Biochemist: The target is a PilZ domain-containing protein from Sphingomonadaceae: MASRWRRRRVCELRAEGMAQMVALRDISGSGARLDTRHPPALGAQVELRHPHAGSIIARVSEIGEGEIRISFDRQEGSVAFALGAIAADMTRD

The starting antibody Fv is: VH: QVQLQQSGAELARPGASVKLSCKASGYTSKFYFVSWVKQRTGQGLEWIGENLPEIDLIYHNEKFRGKATLTADKSSSTAYVQLSSLTSEDSAVYFCARSYQDTDSVYWGQGTLVTVSA VL: DVLMTQTPLSLPVSLGDQASISCRSSQSLLDGDGDNLLEWYLQKPGQSPKLLIYKVSNRASGVPDRFSGSGSGTDFTLKISRVEAEDLGVYYCFQDARDPDTFGGGTKLEIK

Folding the sequences together gives this model.
């Protein structure tokens, strides 16, 4: 219960001029899993905005029931973004 | 401080439904989880599920899918669990708990006793 | 589902004793970030549960430093260095690393 926000941090996901709030389930240097009721299209370019780690461009790589995966590709800074998000979500303050 | 007030005890017949409430007061943010926990008399704790009302996401324990329906009213800061098709196995104390995105604290309601008897 | 097995089921102590409670999970509680998502709760008679420890070893606000947690992966321990009367009740371990969230069966800390 206390650790919930580390698994499901609320982030903003932008696609094609529309924005939604999503729950970040996990993140790595290569991509992220997000919970949403309104998945963008497979292959869509999206921007994931983390409340404390900034933002990153990605593509929807998989759509499941209530969940999507996004890929950061080999873009510069993807590891730094992921480490920043992990660190921010791990802090007590 | 955040305080959670749960609705009063319920006495119900088998086959009926009841809807339990959990209202928060005090300083709150809009990004919070509400968890529901069941405890039968003299027994352990069991996680029913949780919701994240701001973005209308619900996470279920499959054991309680169809038994427990989680909802929320954001404007009143109130969460609900509806228990359907009641049996004696549903007799328990039901707790709500909140966790917030900006704290490491977990706030608990006082629990609601549900008694199902013929 | 992740099975959380606590031992012992009952732990009789004298006031001032050290107490040790074990929790074993059927799957690793390690998340993708390298943290173990294991919590400890105390439920005193007639009360709601209260968070004692989160992420294995972090004490919740207001929890005395005589409470400490340790462990990793699947094996976790809660220790109380000097038991006081206010520590009596049922202790539960809890995981939210895997869906669904699960509690251990509880350990009752009671006076001999």
């Amino acid at each position: 219960m206390a650790s919930r926000w580390r698994r499901r941090r609320v982030c903003e996901l932008r696609a094609e001029g529309m924005a939604q709030m999503v729950a970040l389930r996990d993140i790595s240097g290569s991509g992220a899993r997000l919970d949403t009721r309104h998945p963008p299209a497979l292959g869509a370019q999206v921007e994931l905005r983390h409340p404390h780690a900034g933002s990153i461009i990605a593509r929807v790589s998989e759509i499941g029931e209530g969940e999507i995966r996004i890929s950061f590709d080999r873009q510069e800074g993807s590891v730094a973004f992921a480490l920043g998000a992990i660190a921010a979500d791990m802090t007590r303050d | 401080q955040v305080q959670l007030q749960q609705s009063g005890a319920e006495l119900a017949r088998p086959g009926a439904s009841v809807k339990l409430s959990c209202k928060a007061s005090g300083y709150t943010s809009k990004f919070y989880f509400v968890s529901w926990v069941k405890q039968r008399t003299g027994q352990g704790l069991e996680w029913i599920g949780e919701n994240l009302p701001e973005i209308d996401l619900i996470y279920h324990n499959e054991k309680f899918r169809g038994k427990a329906t989680l909802t929320a009213d954001k404007s009143s800061s109130t969460a609900y669990v509806q228990l359907s098709s009641l049996t004696s196995e549903d007799s328990a104390v039901y707790f709500c708990a909140r966790s917030y995105q900006d704290t490491d604290s977990v706030y608990w309601g006082q629990g609601t006793l549900v008694t199902v008897s013929a | 589902d992740v099975l959380m097995t606590q031992t012992p089921l009952s732990l009789p102590v004298s006031l001032g004793d050290q107490a040790s409670i074990s929790c074993r999970s059927s799957q690793s509680l390690l998340d993708g970030d390298g943290d173990n998502l294991l919590e400890w709760y105390l439920q005193k008679p007639g009360q709601s549960p209260k968070l004692l420890i989160y992420k294995v070893s972090n004490r919740a606000s207001g929890v005395p430093d005589r409470f400490s947690g340790s462990g990793s992966g699947t094996d976790f321990t809660l220790k109380i260095s000097r038991v006081e009367a206010e520590d009596l009740g049922v202790y539960y371990c809890f995981q939210d690393a895997r869906d669904p969230d699960t509690f251990g069966g509880g350990t009752k800390l009671e006076i001999k």

Where do they meet?

Structural biologist: Mainly at the target's arginine-rich N-terminus, Met1 to Val10, and at Met21 to Ala23, Asp35 and Arg37. Numbering is sequential along each chain; antibody residues carry VH or VL, and the rest are the target's. All structures and outcomes here are computed, not measured.

Biochemist: With VH Gln101 to Ile and VL Asp99 to Trp, is predicted binding stronger or weaker?

Structural biologist: Weaker, with no reliable pose. The CDR-H3 glutamine lies against Trp5 and Arg9, and the CDR-L3 aspartate pairs with Arg7, Arg8 and Arg25. Losing that charge may hurt, though either edit could be responsible.

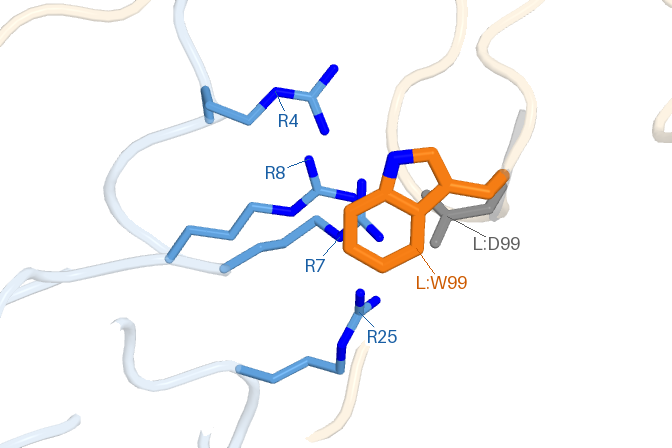
VL Asp99 to Trp is overlaid on the earlier pose near Arg4, Arg7, Arg8 and Arg25, with old side chain gray, new orange and target blue. Here and below, any dashes link polar atoms that lie close in one sampled model; the discussion ignores those that don't recur across predictions.

Biochemist: Does VH Phe33 to Tyr with VL Asp101 to Asn outperform the start?

Structural biologist: Yes, by far, in the prediction, and it becomes the working design. The CDR-H1 ring stays against Arg4 and Arg8, leaves Trp5, and gains a hydrogen bond to the Arg8 backbone. That plausibly helps offset the salt bridges to Arg4 and Arg7 that the CDR-L3 asparagine gives up.

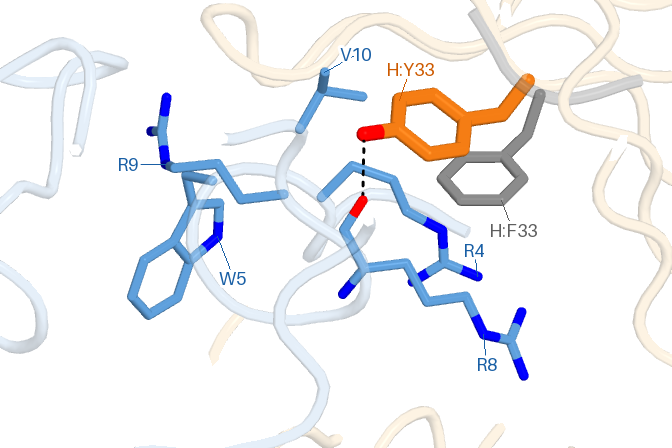
VH Phe33 to Tyr is shown with Arg4, Trp5 and Arg8.

Biochemist: Are VL Asp33 to Asn and VL Asn101 back to Asp worth keeping?

Structural biologist: Yes, predicted binding improves, and both join the working design. In CDR-L1, the asparagine loses a salt bridge to Arg6 but still touches Ile86. The restored aspartate regains Arg4, which may be the benefit.

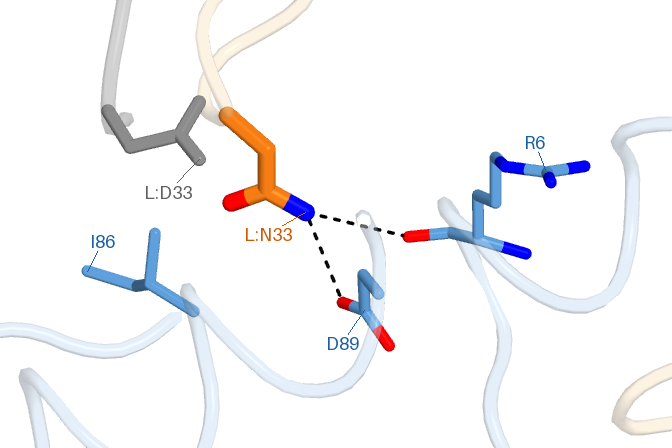
VL Asp33 to Asn is shown with Arg6, Ile86 and Asp89.

Biochemist: How does a candidate with VH Thr103 to Ser and VH Val106 to Thr compare?

Structural biologist: It is predicted to bind about as well, so the working design stands. Both CDR-H3 edits preserve contacts: the serine's backbone still bonds to Trp5, and threonine, shaped like valine, still meets Met1 and Ala2.

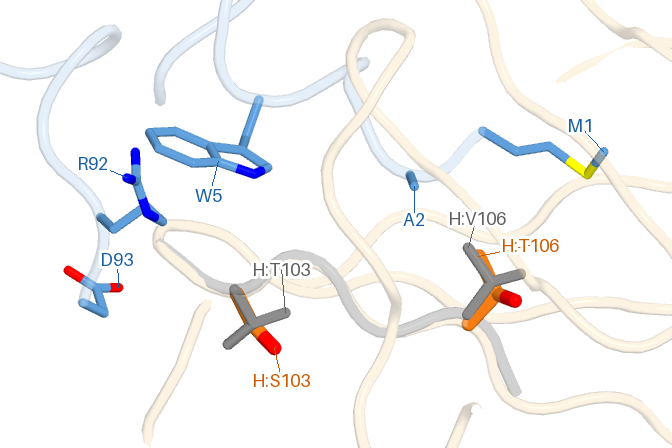
VH Thr103 to Ser and VH Val106 to Thr are shown with Met1, Ala2 and Trp5.

Biochemist: Stronger or weaker with VH Glu50 to Asp and VL Ala97 to Val?

Structural biologist: Much weaker, as modelled. The shorter CDR-H2 acid stops nestling against Arg4, but keeps that salt bridge and adds one to Arg8. The CDR-L3 valine preserves a backbone bond to Arg7. These contacts hardly explain the drop.

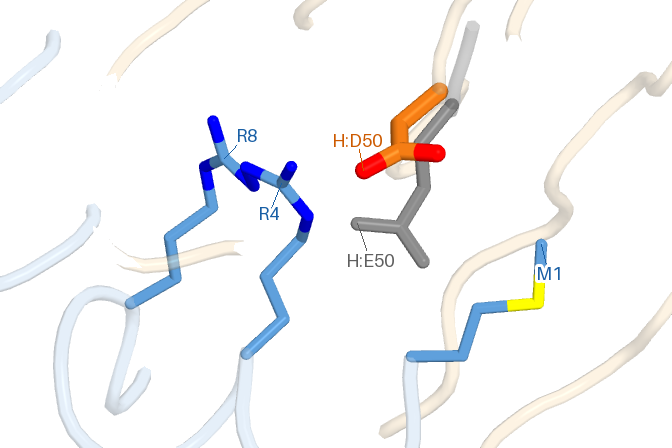
VH Glu50 to Asp is shown with Met1, Arg4 and Arg8.

Biochemist: Does VH Gln101 to Phe with VL Asp96 to Val beat the working design?

Structural biologist: No, it is predicted to fall far short, without a dependable pose. The glutamine now bonds to the Val10 backbone, and the CDR-L3 aspartate to the backbones of Met1 and Ser3. Neither hydrophobic side chain can do that.

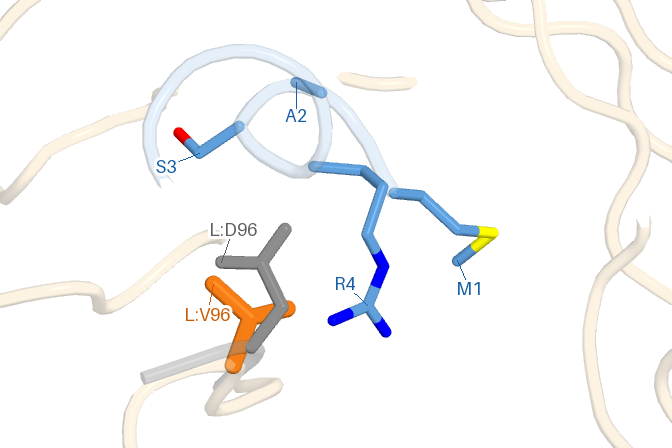
VL Asp96 to Val is overlaid on the earlier pose beside Met1 to Arg4.

Biochemist: Would you keep VH Tyr33 to Phe and VL Asn58 to Ile?

Structural biologist: No, predicted binding declines sharply. Without the hydroxyl, the ring loses its Arg8 backbone bond and its hold on Arg4 and Trp5. The CDR-L2 edit loses only a glancing contact with Asp93, so I suspect the hydroxyl.

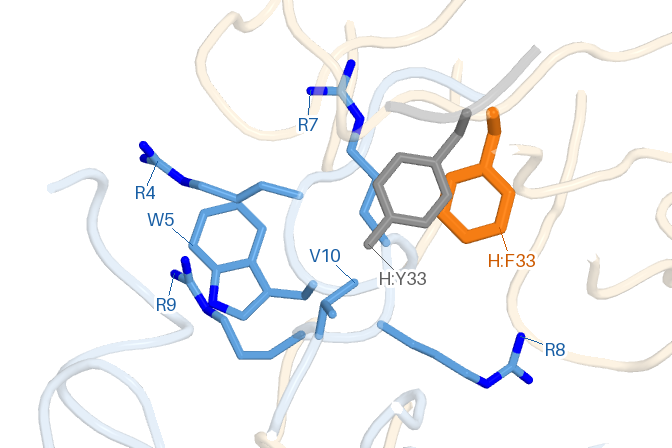
VH Tyr33 to Phe is shown with Arg4, Trp5 and Arg8.

Biochemist: Describe the candidate with VH Gln101 to Asn and VH Thr103 to Ser.

Structural biologist: It binds far more weakly in the model. Asparagine keeps Trp5 but loses Arg9 and Val10, and the serine has no stable contact. That serine appeared harmless earlier, which suggests the shorter amide cannot reach far enough.

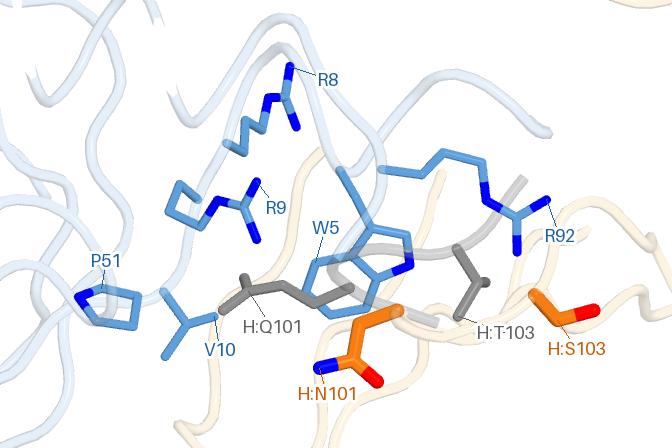
VH Gln101 to Asn and VH Thr103 to Ser are shown with Trp5, Arg9 and Val10.

Biochemist: Which way does binding move with VH Ser99 to Lys and VL Asp101 to Thr?

Structural biologist: It is predicted to weaken greatly, and the pose shifts. The CDR-H3 serine's bond to the Met1 backbone goes, and threonine trades the Arg4 salt bridge for contact with Arg6. Adding positive charge while removing negative probably suits these arginines poorly.

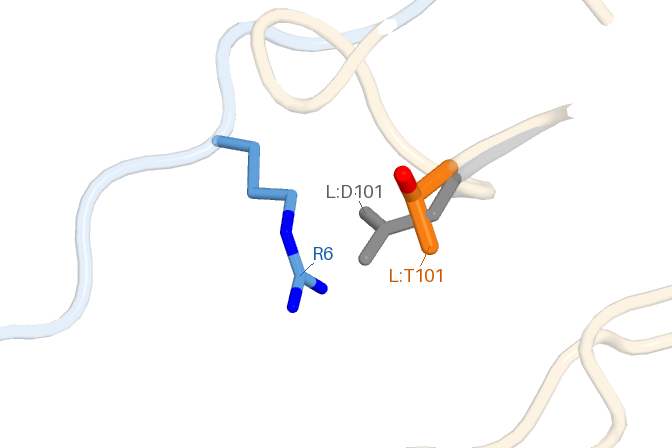
VL Asp101 to Thr is shown near Arg6, with the old binder overlaid on the new pose.

Biochemist: Does VH Tyr33 to Val with VL Asp35 to Val outperform the working design?

Structural biologist: No, it underperforms in the prediction. The VH valine keeps Trp5 but loses Arg4 and the Arg8 backbone bond. The CDR-L1 valine meets Arg7, where aspartate only grazed Arg6, Asp89 and Met90. Why this costs less than the phenylalanine candidate is unclear.

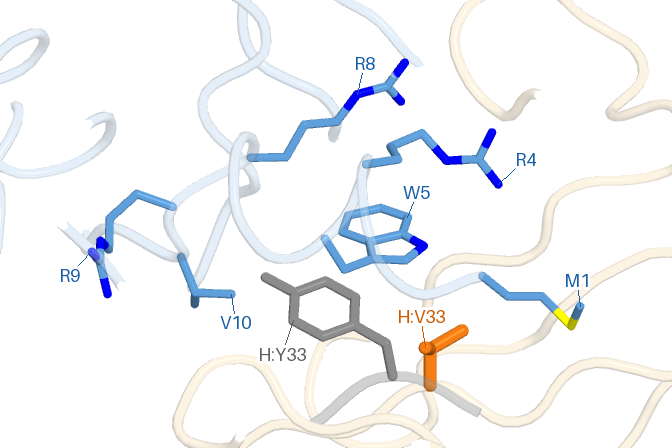
VH Tyr33 to Val is shown with Arg4, Trp5 and Arg8.

Biochemist: Are VH Glu50 to Ala and VL Leu37 to Tyr worth adopting?

Structural biologist: No, expected binding drops steeply. Alanine forfeits the salt bridge and scarcely reaches Arg4, while the CDR-L1 tyrosine meets Ser3 and Arg7 as leucine does. Losing the long acid seems the likelier cause.

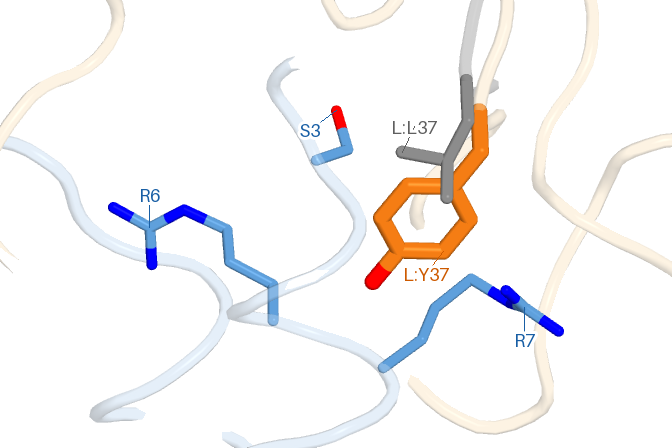
VL Leu37 to Tyr is shown with Ser3, Arg6 and Arg7.

Biochemist: How does the candidate with VH Leu57 to Ile and VH Val106 to Thr bind?

Structural biologist: More tightly, by prediction, making it the working design. The CDR-H2 isoleucine keeps Arg37 and leaves Asp35, which VH Ile55 now touches. The threonine retains Met1 and Ala2 and appeared neutral before, so a better CDR-H2 fit is plausible, though not isolated.

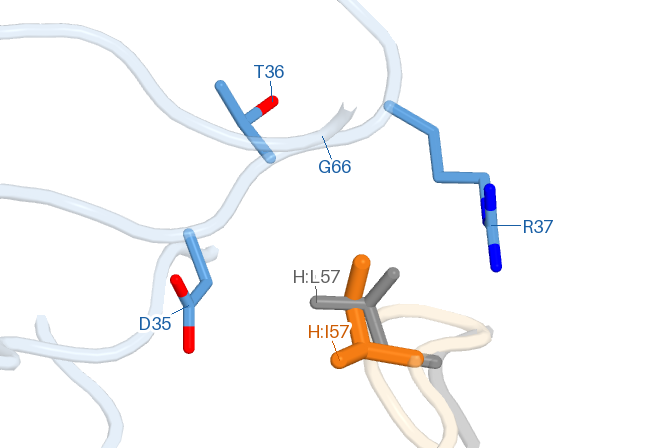
VH Leu57 to Ile is shown with Asp35, Thr36 and Arg37.

Biochemist: Stronger or weaker with VH Gln101 to Phe and VH Ser105 to Leu?

Structural biologist: Far weaker by prediction, with no trustworthy pose. The CDR-H3 serine only brushes Ala2, whereas the glutamine spans Trp5, Arg9 and Val10. Every candidate replacing it fares worse, albeit always with a second edit.

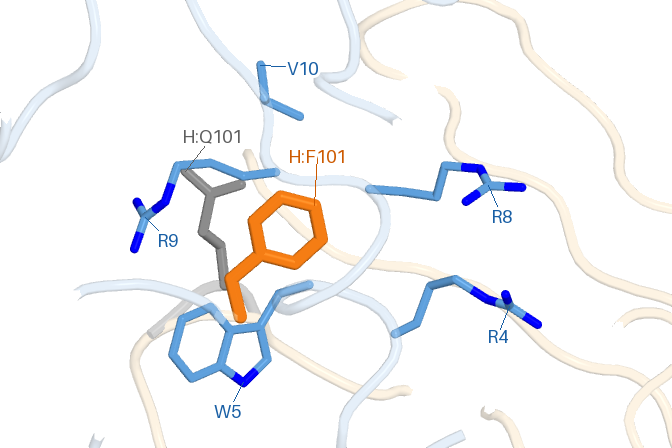
VH Gln101 to Phe is overlaid on the earlier pose near Trp5, Arg9 and Val10.

Biochemist: Does VH Tyr59 to Arg with VL Asn58 to Thr beat the working design?

Structural biologist: No, predicted binding is much poorer, and no convincing pose emerges. The CDR-H2 tyrosine lies against Arg4 and Arg8 and bonds to Asp35; arginine there might be repelled by the first two. Changing the asparagine that touches Asp93 could also contribute.

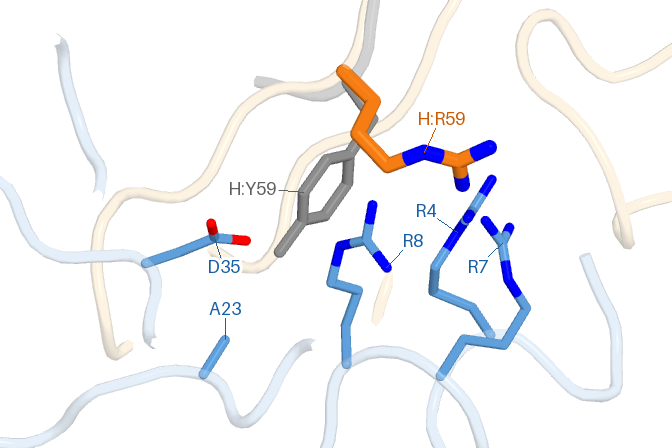
VH Tyr59 to Arg is overlaid on the earlier pose near Arg4, Arg8 and Asp35.

Biochemist: Would you keep VH Tyr33 to Glu and VL Asp101 to Gln?

Structural biologist: No, modelled binding falls sharply and the pose moves. Glutamate merely grazes Met1, losing the ring's contacts with Arg4, Trp5 and Arg8. Both VL Gln101 and VH Glu50 end up without salt bridges to Arg4. Placement of charge apparently matters.

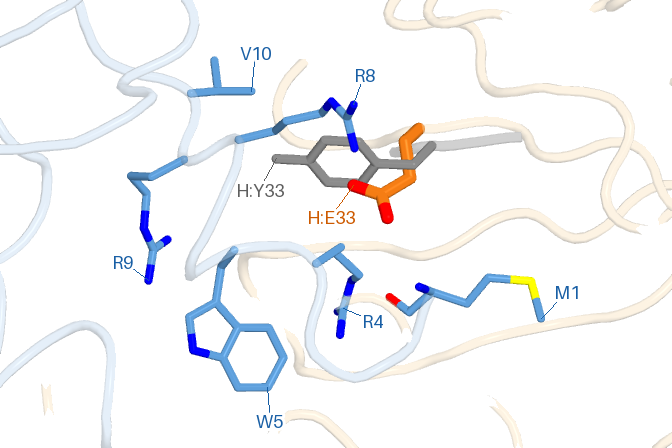
VH Tyr33 to Glu is shown with Met1, Arg4, Trp5 and Arg8.

Biochemist: Which design is best overall?

Structural biologist: The one carrying VH Tyr33, VH Ile57, VH Thr106 and VL Asn33. Its modelled interface is confident, and its predicted binding far exceeds the start's: VH: QVQLQQSGAELARPGASVKLSCKASGYTSKFYYVSWVKQRTGQGLEWIGENLPEIDIIYHNEKFRGKATLTADKSSSTAYVQLSSLTSEDSAVYFCARSYQDTDSTYWGQGTLVTVSA VL: DVLMTQTPLSLPVSLGDQASISCRSSQSLLDGNGDNLLEWYLQKPGQSPKLLIYKVSNRASGVPDRFSGSGSGTDFTLKISRVEAEDLGVYYCFQDARDPDTFGGGTKLEIK

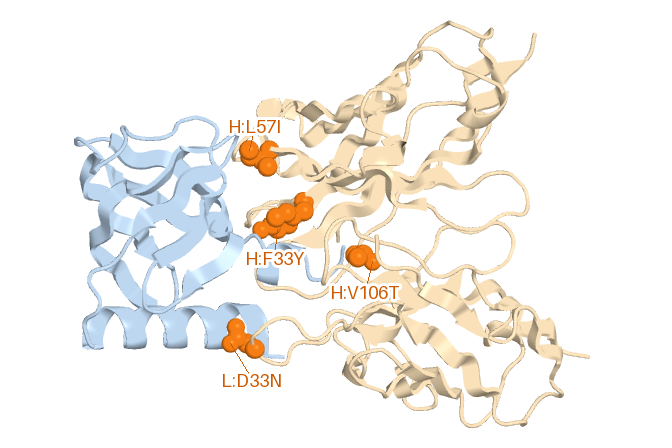
The final complex shows the target pale blue, the binder pale orange and changed side chains as orange spheres.

Biochemist: What does this target want?

Structural biologist: With the caveat that edits come in pairs, the predictions favor acids placed against its arginines: VH Glu50 and VL Asp101 at Arg4, and VL Asp99 at Arg7 and Arg8. They favor hydrogen bonds to its backbone from VH Tyr33, VH Gln101, VH Ser99 and VL Asp96, with VH Tyr59 reaching Asp35. Aromatics such as VH Trp108 and VL Phe94 surround Met1, while VH Ile55 and VH Ile57 cover Met21 to Ala23 and Arg37.

They argue against adding positive charge near the arginines, shortening VH Glu50 or VH Gln101, replacing VH Tyr33, and trading those polar anchors for hydrophobic side chains.